Target, an XRE family transcriptional regulator from Lachnospiraceae (possibly a single domain of it): MKQQTTDELMKLLTATKNTAELKQYTDTLPEMAAVSTFPEYLNEQMIAHNITAANLIAAAQIQRNYGYQILDGRRSPSRDKVISLCLALKLDLLETQRALTLTKNGQLYSKSKRDSILIFAIEKKLSVIDANALLEELGEPSLS

Starting design, a 76-residue minibinder: DDDPFSFFYIEDEDDEDNVHIFLMNFGKYYWLVINGYKIYRISEEEFKAIVEKFKDKIIPVTEDEFYELMLKARQQ

Folding the sequences together gives this model.
């Protein structure tokens, strides 16, 4: 969308008198076709799952400063960090595969031993800690 | 424990439809959430315009309060 669309939104916001009118306006907005960036995807998923930034970062086993840099878009996470964040959010397999695509990482592949263990962890909604315990038990590198 | 993000709730007691409006900012990303489930990415300019428009009704909240209020809004 262009600057003209932004000006149209500002005009409509100026005309709204209450929250009900703001909602009606947003119900008429066309859906943008653009694919979300990974930080946008994470923020959307945090809102949907009611998880705070601090709790997400801790559950993902990511250092606090690095985690905030991922969330605000200053840092591109590695494949393992993406998977850790998805497990912490309890995302399903389709949602996790989308996150991997958004970060230009390889999708989980069921014929890879390590990836098949991670698919199982995702399907069972395992924590990062429990997923790592399972990886270690089965002789695969932990999420790092 | 500094939270680099901002969270707001708009309380409009005159709203017959009981619409709940939430605003939040994470770094350069600004969000409008309606009734706890309709999520819109908005520009900084749009965020500031909404904050100004509703300045007498806007309530800054903690991140924990924000999600508590959103859960309640979803149940309606």
């Amino acid at each position: 969308m262009k600057q003209q669309t932004t000006d149209e939104l500002m005009k409509l916001l100026t005309a709204t008198k209450n929250t009900a009118e703001l909602k009606q306006y947003t119900d008429t907005l066309p859906e943008m076709a653009a694919v979300s960036t990974f930080p946008e995807y994470l923020n959307e998923q945090m809102i949907a799952h009611n998880i705070t930034a601090a709790n997400l970062i801790a559950a993902a086993q990511i250092q606090r400063n690095y985690g905030y840099q991922i969330l605000d878009g200053r840092r591109s996470p590695s494949r393992d960090k993406v998977i850790s964040l998805c497990l912490a959010l309890k995302l399903d397999l389709l949602e996790t595969q989308r996150a991997l695509t958004l970060t230009k990482n390889g999708q989980l592949y069921s014929k890879s031993k390590r990836d098949s263990i991670l698919i199982f962890a995702i399907e069972k909604k395992l924590s990062v800690i429990d997923a790592n315990a399972l990886l270690e038990e089965l002789g695969e590198p932990s999420l790092s | 424990d500094d939270d680099p993000f901002s969270f707001f709730y708009i309380e409009d007691e005159d709203d017959e439809d009981n619409v709940h409006i939430f605003l939040m900012n994470f770094g350069k990303y600004y969000w409008l959430v309606i009734n706890g489930y309709k999520i819109y990415r908005i520009s900084e300019e749009e965020f500031k315009a909404i904050v100004e428009k509703f300045k007498d009704k806007i309530i800054p909240v903690t991140e924990d309060e924000f999600y508590e209020l959103m859960l309640k809004a979803r149940q309606q």

The site is largely helical. One side runs from target Met10 to Asp27 and meets the binder's first helix, its strands and an acidic loop. The other runs from target Pro39 to Ala53, with Tyr68 nearby, and meets the binder's strands, loops and second helix. All structures and binding changes described here are computed, not measured. Each variant is built on, and compared with, the best design so far, called the template.

Variant 1 combines three binder edits: Tyr29 to Leu, Ile39 to Phe and Arg74 to Phe. In the template, Tyr29 lies against target Pro39 and Glu40, Ile39 rests on target Ile47, and Arg74 donates a hydrogen bond to the Ile47 backbone. In this variant, the predicted interaction with the target is greatly weakened, and the edits are dropped. The complex cannot be modelled reliably, so no new contacts can be described. Phe cannot replace the Arg hydrogen bond, and a ring at position 39 may crowd Ile47, but no edit can be blamed individually.

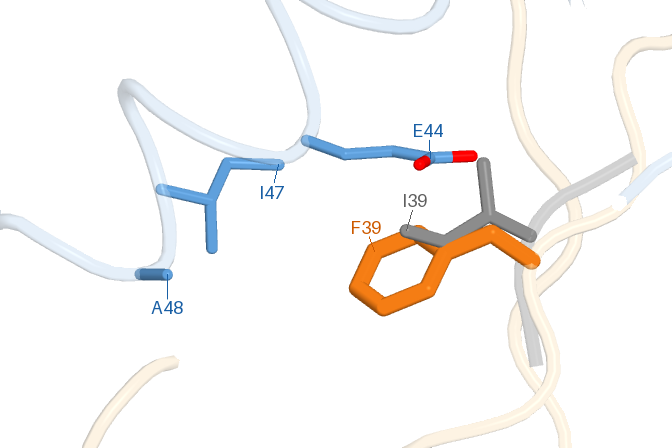
Binder Ile39 to Phe near target Glu44, Ile47 and Ala48, with the old side chain gray, the new one orange and target residues blue. Dashes in these pictures mark polar contacts in a single prediction; the text counts only contacts that most of the models share.

Variant 2 changes Glu45, which lies against target Met10 from the binder's first helix, to Lys. For predicted binding, this edit is neutral, and the template stands. Lys keeps the Met10 contact, which suggests that it depends on the aliphatic stem common to both side chains more than on their charge.

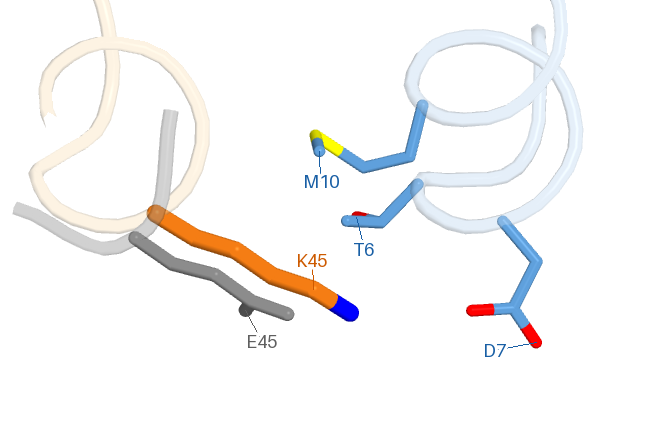
Binder Glu45 to Lys, with target Thr6, Asp7 and Met10.

Variant 3 changes Phe54, which covers target Asn18 and Thr19, to His. With this edit, the modelled association seems to hold, and Phe is retained. His hydrogen-bonds to target Thr16 and contacts Thr16 through Asn18. Binder Lys57 reaches the target Lys17 backbone, while binder Lys53 gains contact with target Thr14 but loses its bond to the Thr16 backbone. Binder Tyr67 also slips off target Met46 and Ile47. The gains and losses may cancel, with the polar target loop accommodating either ring.

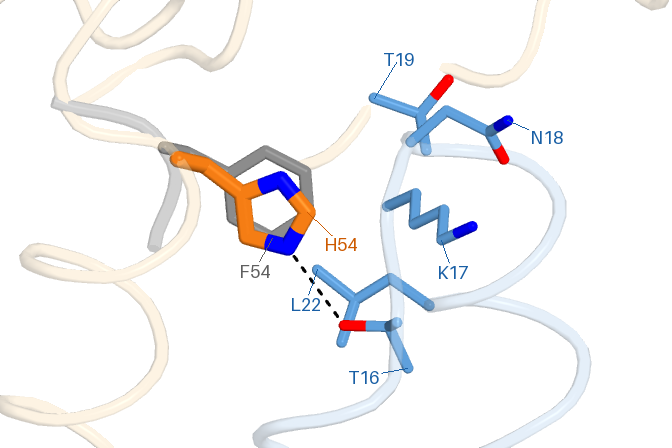
Binder Phe54 to His, with target Thr16, Lys17, Asn18, Thr19 and Leu22.

Variant 4 changes Asp1 to Glu at the binder's N terminus, which has no stable contact with the target. The predicted interaction is preserved, and the edit is not kept. Glu finds no partner either, so the extra methylene probably just extends into solvent.

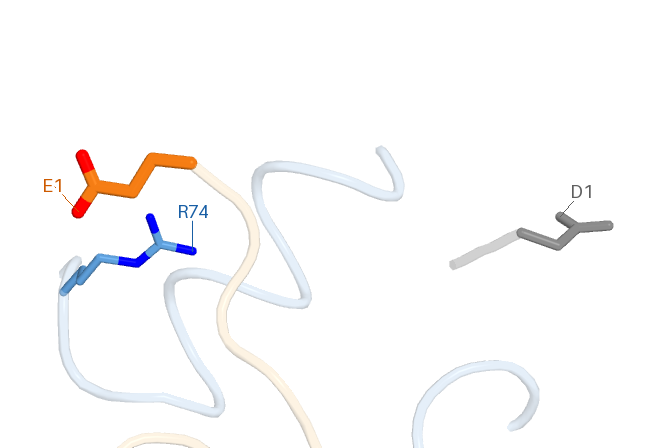
Binder Asp1 to Glu near target Arg74, with the old binder superposed on the new pose.

Variant 5 changes binder Asp2, likewise without a lasting target contact, to Thr. The edit is computed to be neutral for binding, and Asp stays. Thr is equally detached, suggesting that this charge matters little to the interface.

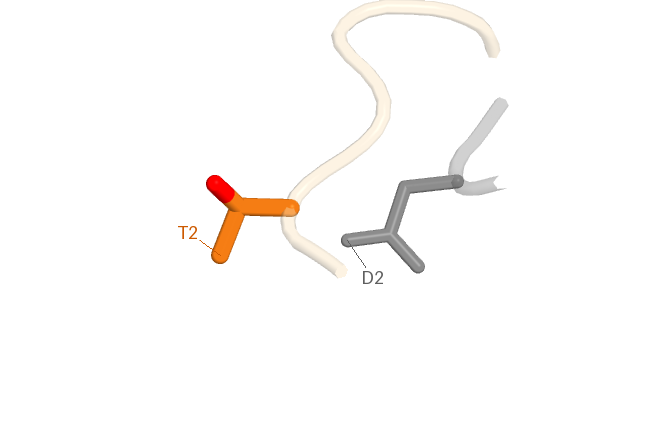
Binder Asp2 to Thr, with the old binder superposed on the new pose and no target residue close enough to show.

Variant 6 changes Leu71 of the binder's second helix, which only grazes target Asn50, to Ser. The modelled association again seems to hold, leaving the template unchanged. Ser remains at the margin of Asn50, and elsewhere binder Trp31 gains a hydrogen bond to target Asn43. The Leu side chain apparently buries too little target surface to be missed.

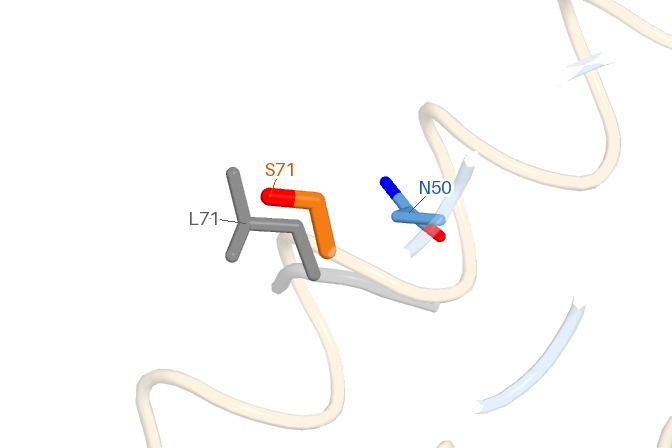
Binder Leu71 to Ser, with target Asn50.

Variant 7 changes binder Tyr67 to Phe. The Tyr sits against target Met46, Ile47, Asn50, Ile51 and Thr52, and its backbone hydrogen-bonds to Asn50. In this variant, the predicted interaction is strengthened, and it becomes the template. Phe keeps the backbone bond and the packing on Asn50, Ile51 and Thr52, although not that on Met46 and Ile47. Removing the hydroxyl may spare the cost of burying a polar group that has no target partner. The bond from binder Trp31 to target Asn43 also appears, but it brought no gain in variant 6, so the contacts alone do not explain the improvement.

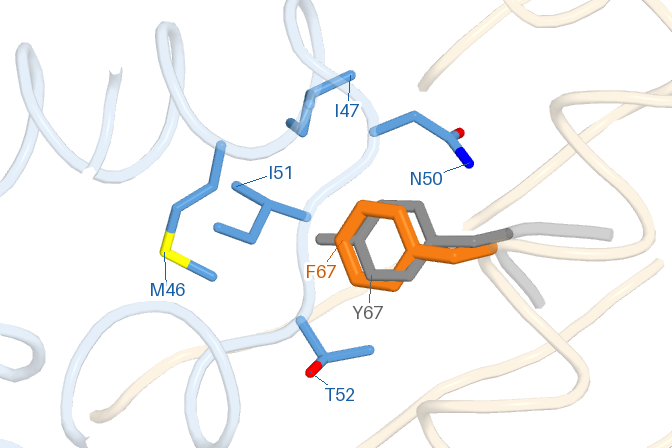
Binder Tyr67 to Phe, with target Met46, Ile47, Asn50, Ile51 and Thr52.

Variant 8 combines binder Pro4 to Leu, Tyr29 to Glu and Lys57 to Arg. Pro4 has no persistent contact, Tyr29 lies against target Pro39, Glu40 and Asp72, and Lys57 brushes target Lys17. For predicted binding, the combination is strongly detrimental, and it is discarded. Leu4 skims target Asp72 and Arg74, and Arg57 skims target Lys17 through Thr19. Glu29 retains only the Glu40 contact, placing two negative charges together. Elsewhere, binder Phe26 gains contact with target Ala53, and binder Asp12 loses its packing on target Thr19. Charge repulsion and the loss of ring packing at position 29 are plausible causes. Both variants that replace Tyr29 fare much worse, although neither isolates that edit.

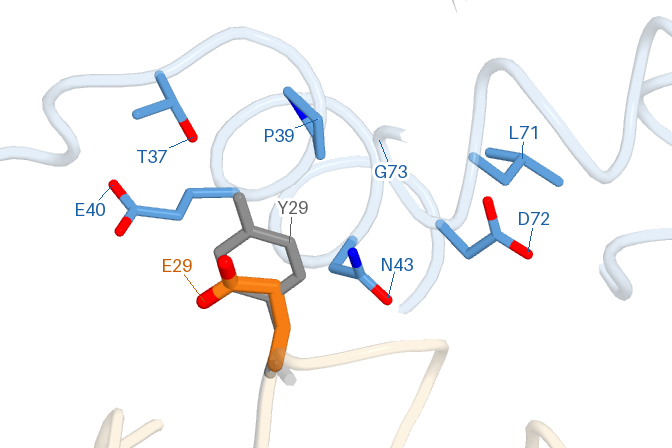
Binder Tyr29 to Glu, with target residues including Pro39, Glu40, Asn43 and Asp72.

Variant 9 combines binder Phe26 to Leu, Tyr40 to Ser and Glu45 to Ala. Phe26 rests on target Asn43 and Met46, Tyr40 rests on target Thr26 and Leu29, and Glu45 now only brushes target Met10. With these edits, the modelled association seems to hold, and none is adopted. Leu26 keeps both contacts, whereas Ser40 and Ala45 make only glancing ones. Binder Lys38 now packs against and hydrogen-bonds to target Thr26, binder Leu32 meets target Leu22, and binder Ala49 leaves target Leu13. The new contacts may compensate for the missing Tyr ring.

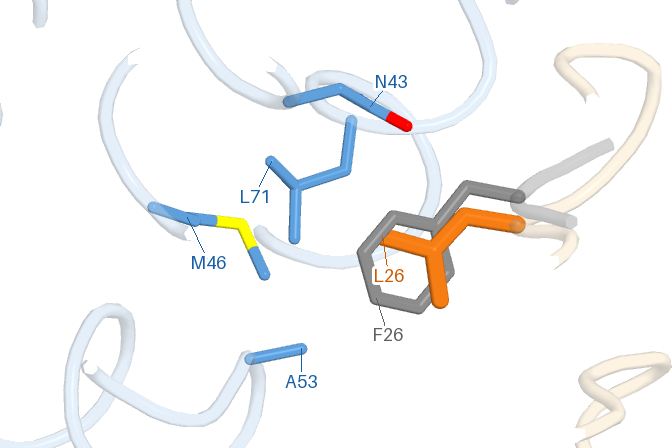
Binder Phe26 to Leu, with target Asn43, Met46, Ala53 and Leu71.

Variant 10 changes binder Asp15, a loop residue hydrogen-bonded to target Thr19, to Asn. The predicted interaction is preserved, and the template stands. Asn makes no stable contact, while binder Ala49 gains one with target Met10. The lost bond is probably worth little, as is common for exposed hydrogen bonds that compete with water.

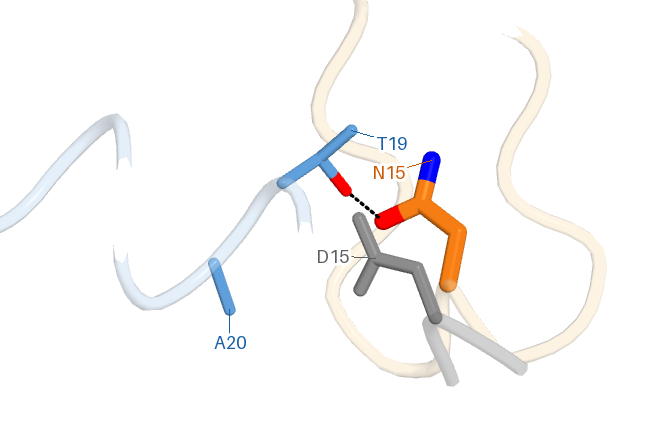
Binder Asp15 to Asn, with target Thr19 and Ala20.

Variant 11 combines binder Phe26 to Met, Arg41 to Lys and Ile50 to Leu. Phe26 contacts target Asn43 and Met46, Arg41 lies against target Glu40 and forms a salt bridge with it, and Ile50 contacts target Leu13 and Leu22. For predicted binding, the combination is beneficial, and all three edits enter the template. Each new residue keeps its predecessor's partners, including the salt bridge. Binder Glu46 loses a hydrogen bond to target Tyr25, and binder Ala49 loses contact with target Leu13, so the contacts do not account for the gain. Flexible Met may fit its patch more closely, and Leu generally suits a helix better than Ile, but the individual contributions are unresolved.

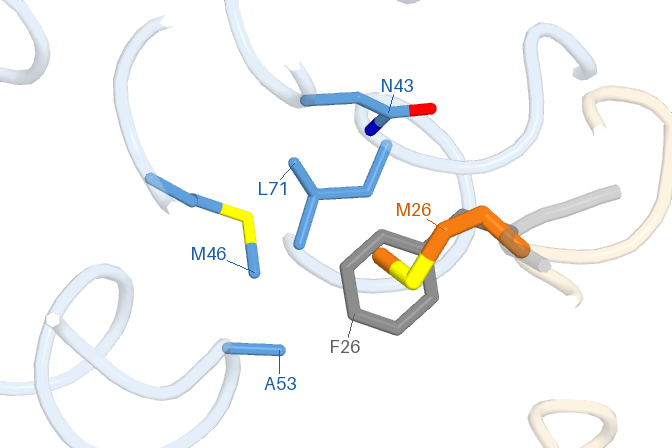
Binder Phe26 to Met, with target Asn43, Met46, Ala53 and Leu71.

Variant 12 changes binder Asp14, a loop residue with no regular target partner, to Ile. The modelled association seems to hold, and Asp is retained. Ile also stays clear of the target, and neighbouring binder Asp15 loses its bond to target Thr19. A hydrophobic side chain presumably offers nothing where there is no surface to bury it against.

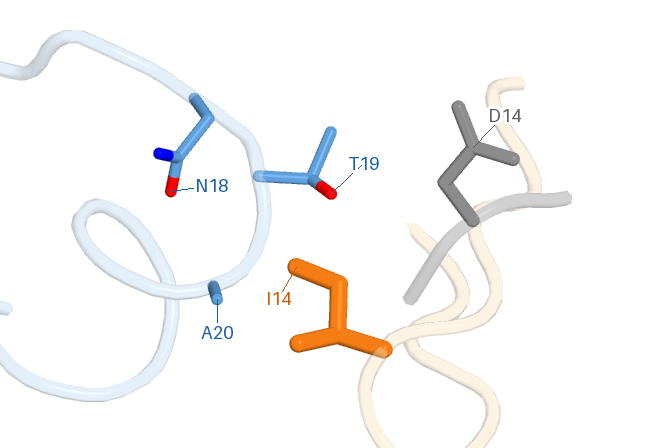
Binder Asp14 to Ile near target Asn18, Thr19 and Ala20, with the old binder superposed on the new pose.

Variant 13 changes binder Lys38, a strand residue now only marginally in contact with target Asp27, to His. The predicted interaction is preserved, and the edit is set aside. His has no consistent target contact, implying that the Lys charge contributes little in this template.

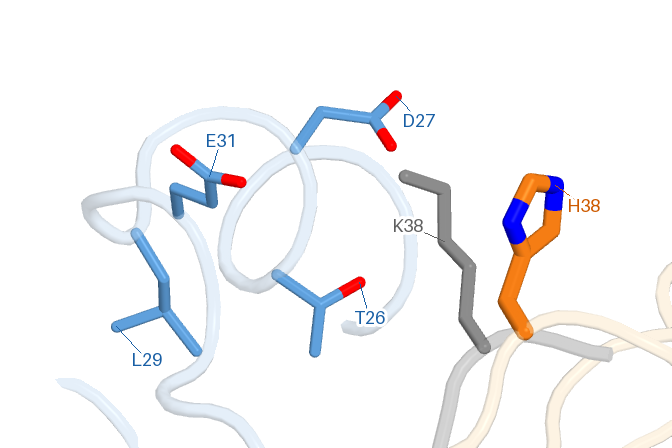
Binder Lys38 to His, with target Thr26, Asp27, Leu29 and Glu31.

Variant 14 changes binder Ile42, a loop residue that does not steadily engage the target, to Val. The edit is computed to be neutral for binding and is not carried forward. Val grazes target Leu9, and binder Met70 loses contact with target Ile47. The position seems peripheral enough to tolerate the loss of a methyl group.

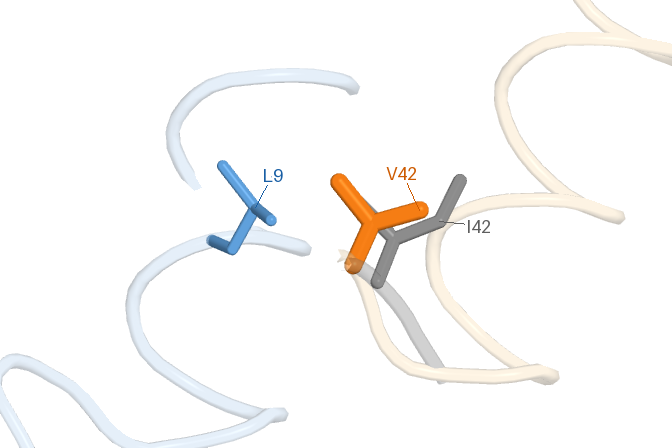
Binder Ile42 to Val, with target Leu9.

Variant 15 revisits binder Asp15 to Asn in the current template, where Asp hydrogen-bonds to target Thr19 and also rests on Ala20. The modelled association seems to hold, and Asp stays. Asn makes neither contact, which supports the inference that this part of the loop is dispensable.

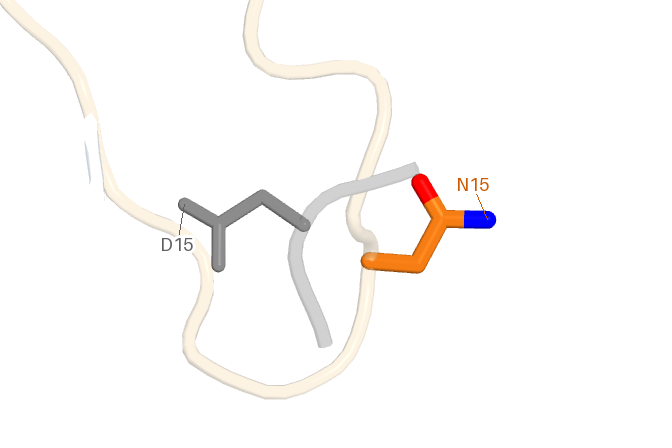
Binder Asp15 to Asn, with the old binder superposed on the new pose and no target residue within drawing range.

Variant 16 combines binder Lys38 to His, Tyr40 to Phe and Glu46 to Gln. Lys38 brushes target Asp27, Tyr40 lies on target Thr26 and hydrogen-bonds to its backbone, and Glu46 contacts target Leu9 and Met10. The predicted interaction is preserved, and the template is unchanged. His38 is again detached, and Gln46 keeps only Leu9. Phe40 gives up the hydrogen bond but contacts target Met32 as well as Thr26, possibly an even exchange.

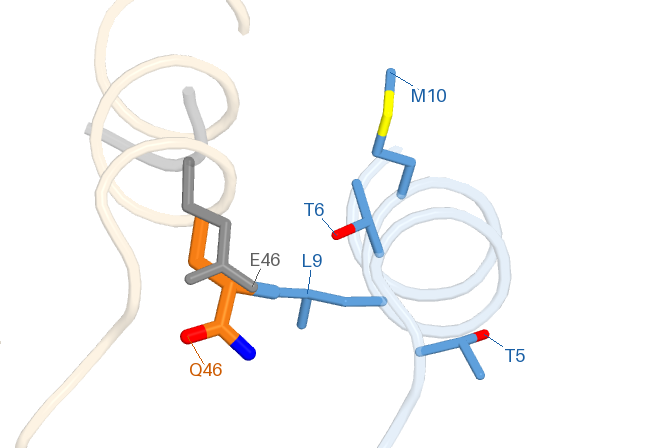
Binder Glu46 to Gln, with target Thr5, Thr6, Leu9 and Met10.

The best design overall is variant 11, which carries Phe26 to Met, Arg41 to Lys, Ile50 to Leu and Tyr67 to Phe. Its interface is modelled with confidence, and its predicted binding is far better than that of the starting design.

Final sequence: DDDPFSFFYIEDEDDEDNVHIFLMNMGKYYWLVINGYKIYKISEEEFKALVEKFKDKIIPVTEDEFFELMLKARQQ

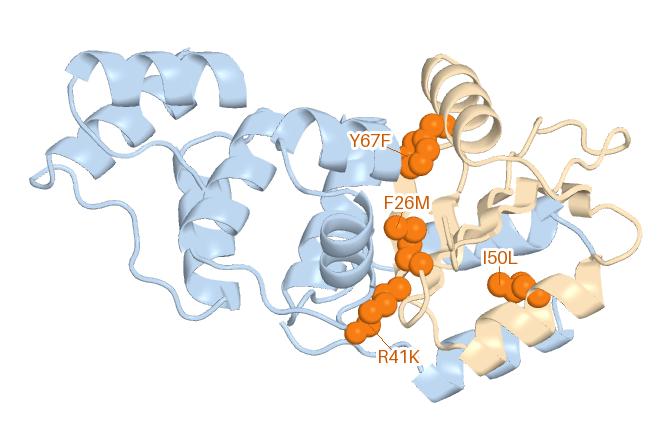
The final complex, with the target pale blue, the binder pale orange and the side chains that differ from the start as orange spheres.

The predictions favor a binder that covers both sides of the site with nonpolar side chains. On one side, they favor Phe over Tyr at binder position 67, the only improvement traced to a single edit; in the final complex it lies against target Met46 and Asn50 through Thr52. Target Ile47 is surrounded by binder Met24, Trp31, Val33, Ile39 and Met70, with binder Arg74 bonded to its backbone. On the other side, binder Ile21 and Leu50 cover target Leu22, Leu50 also covers target Leu13, and either Phe or His at binder position 54 suits the target loop around Asn18. Leu50 is favored as a set with binder Met26, against target Asn43 and Met46, and binder Lys41, paired with target Glu40. Several of these contacts, including those of Ile21 and Trp31, are never tested by an edit.

The predictions also favor keeping binder Tyr29 against target Pro39, Glu40 and Asp72 and avoiding an acidic residue there, and they caution against Phe at binder positions 39 and 74, although this evidence comes only from combined edits. Binder positions 1, 2, 14, 15, 38, 42, 45 and 71 tolerate the substitutions tried, with no predicted gain.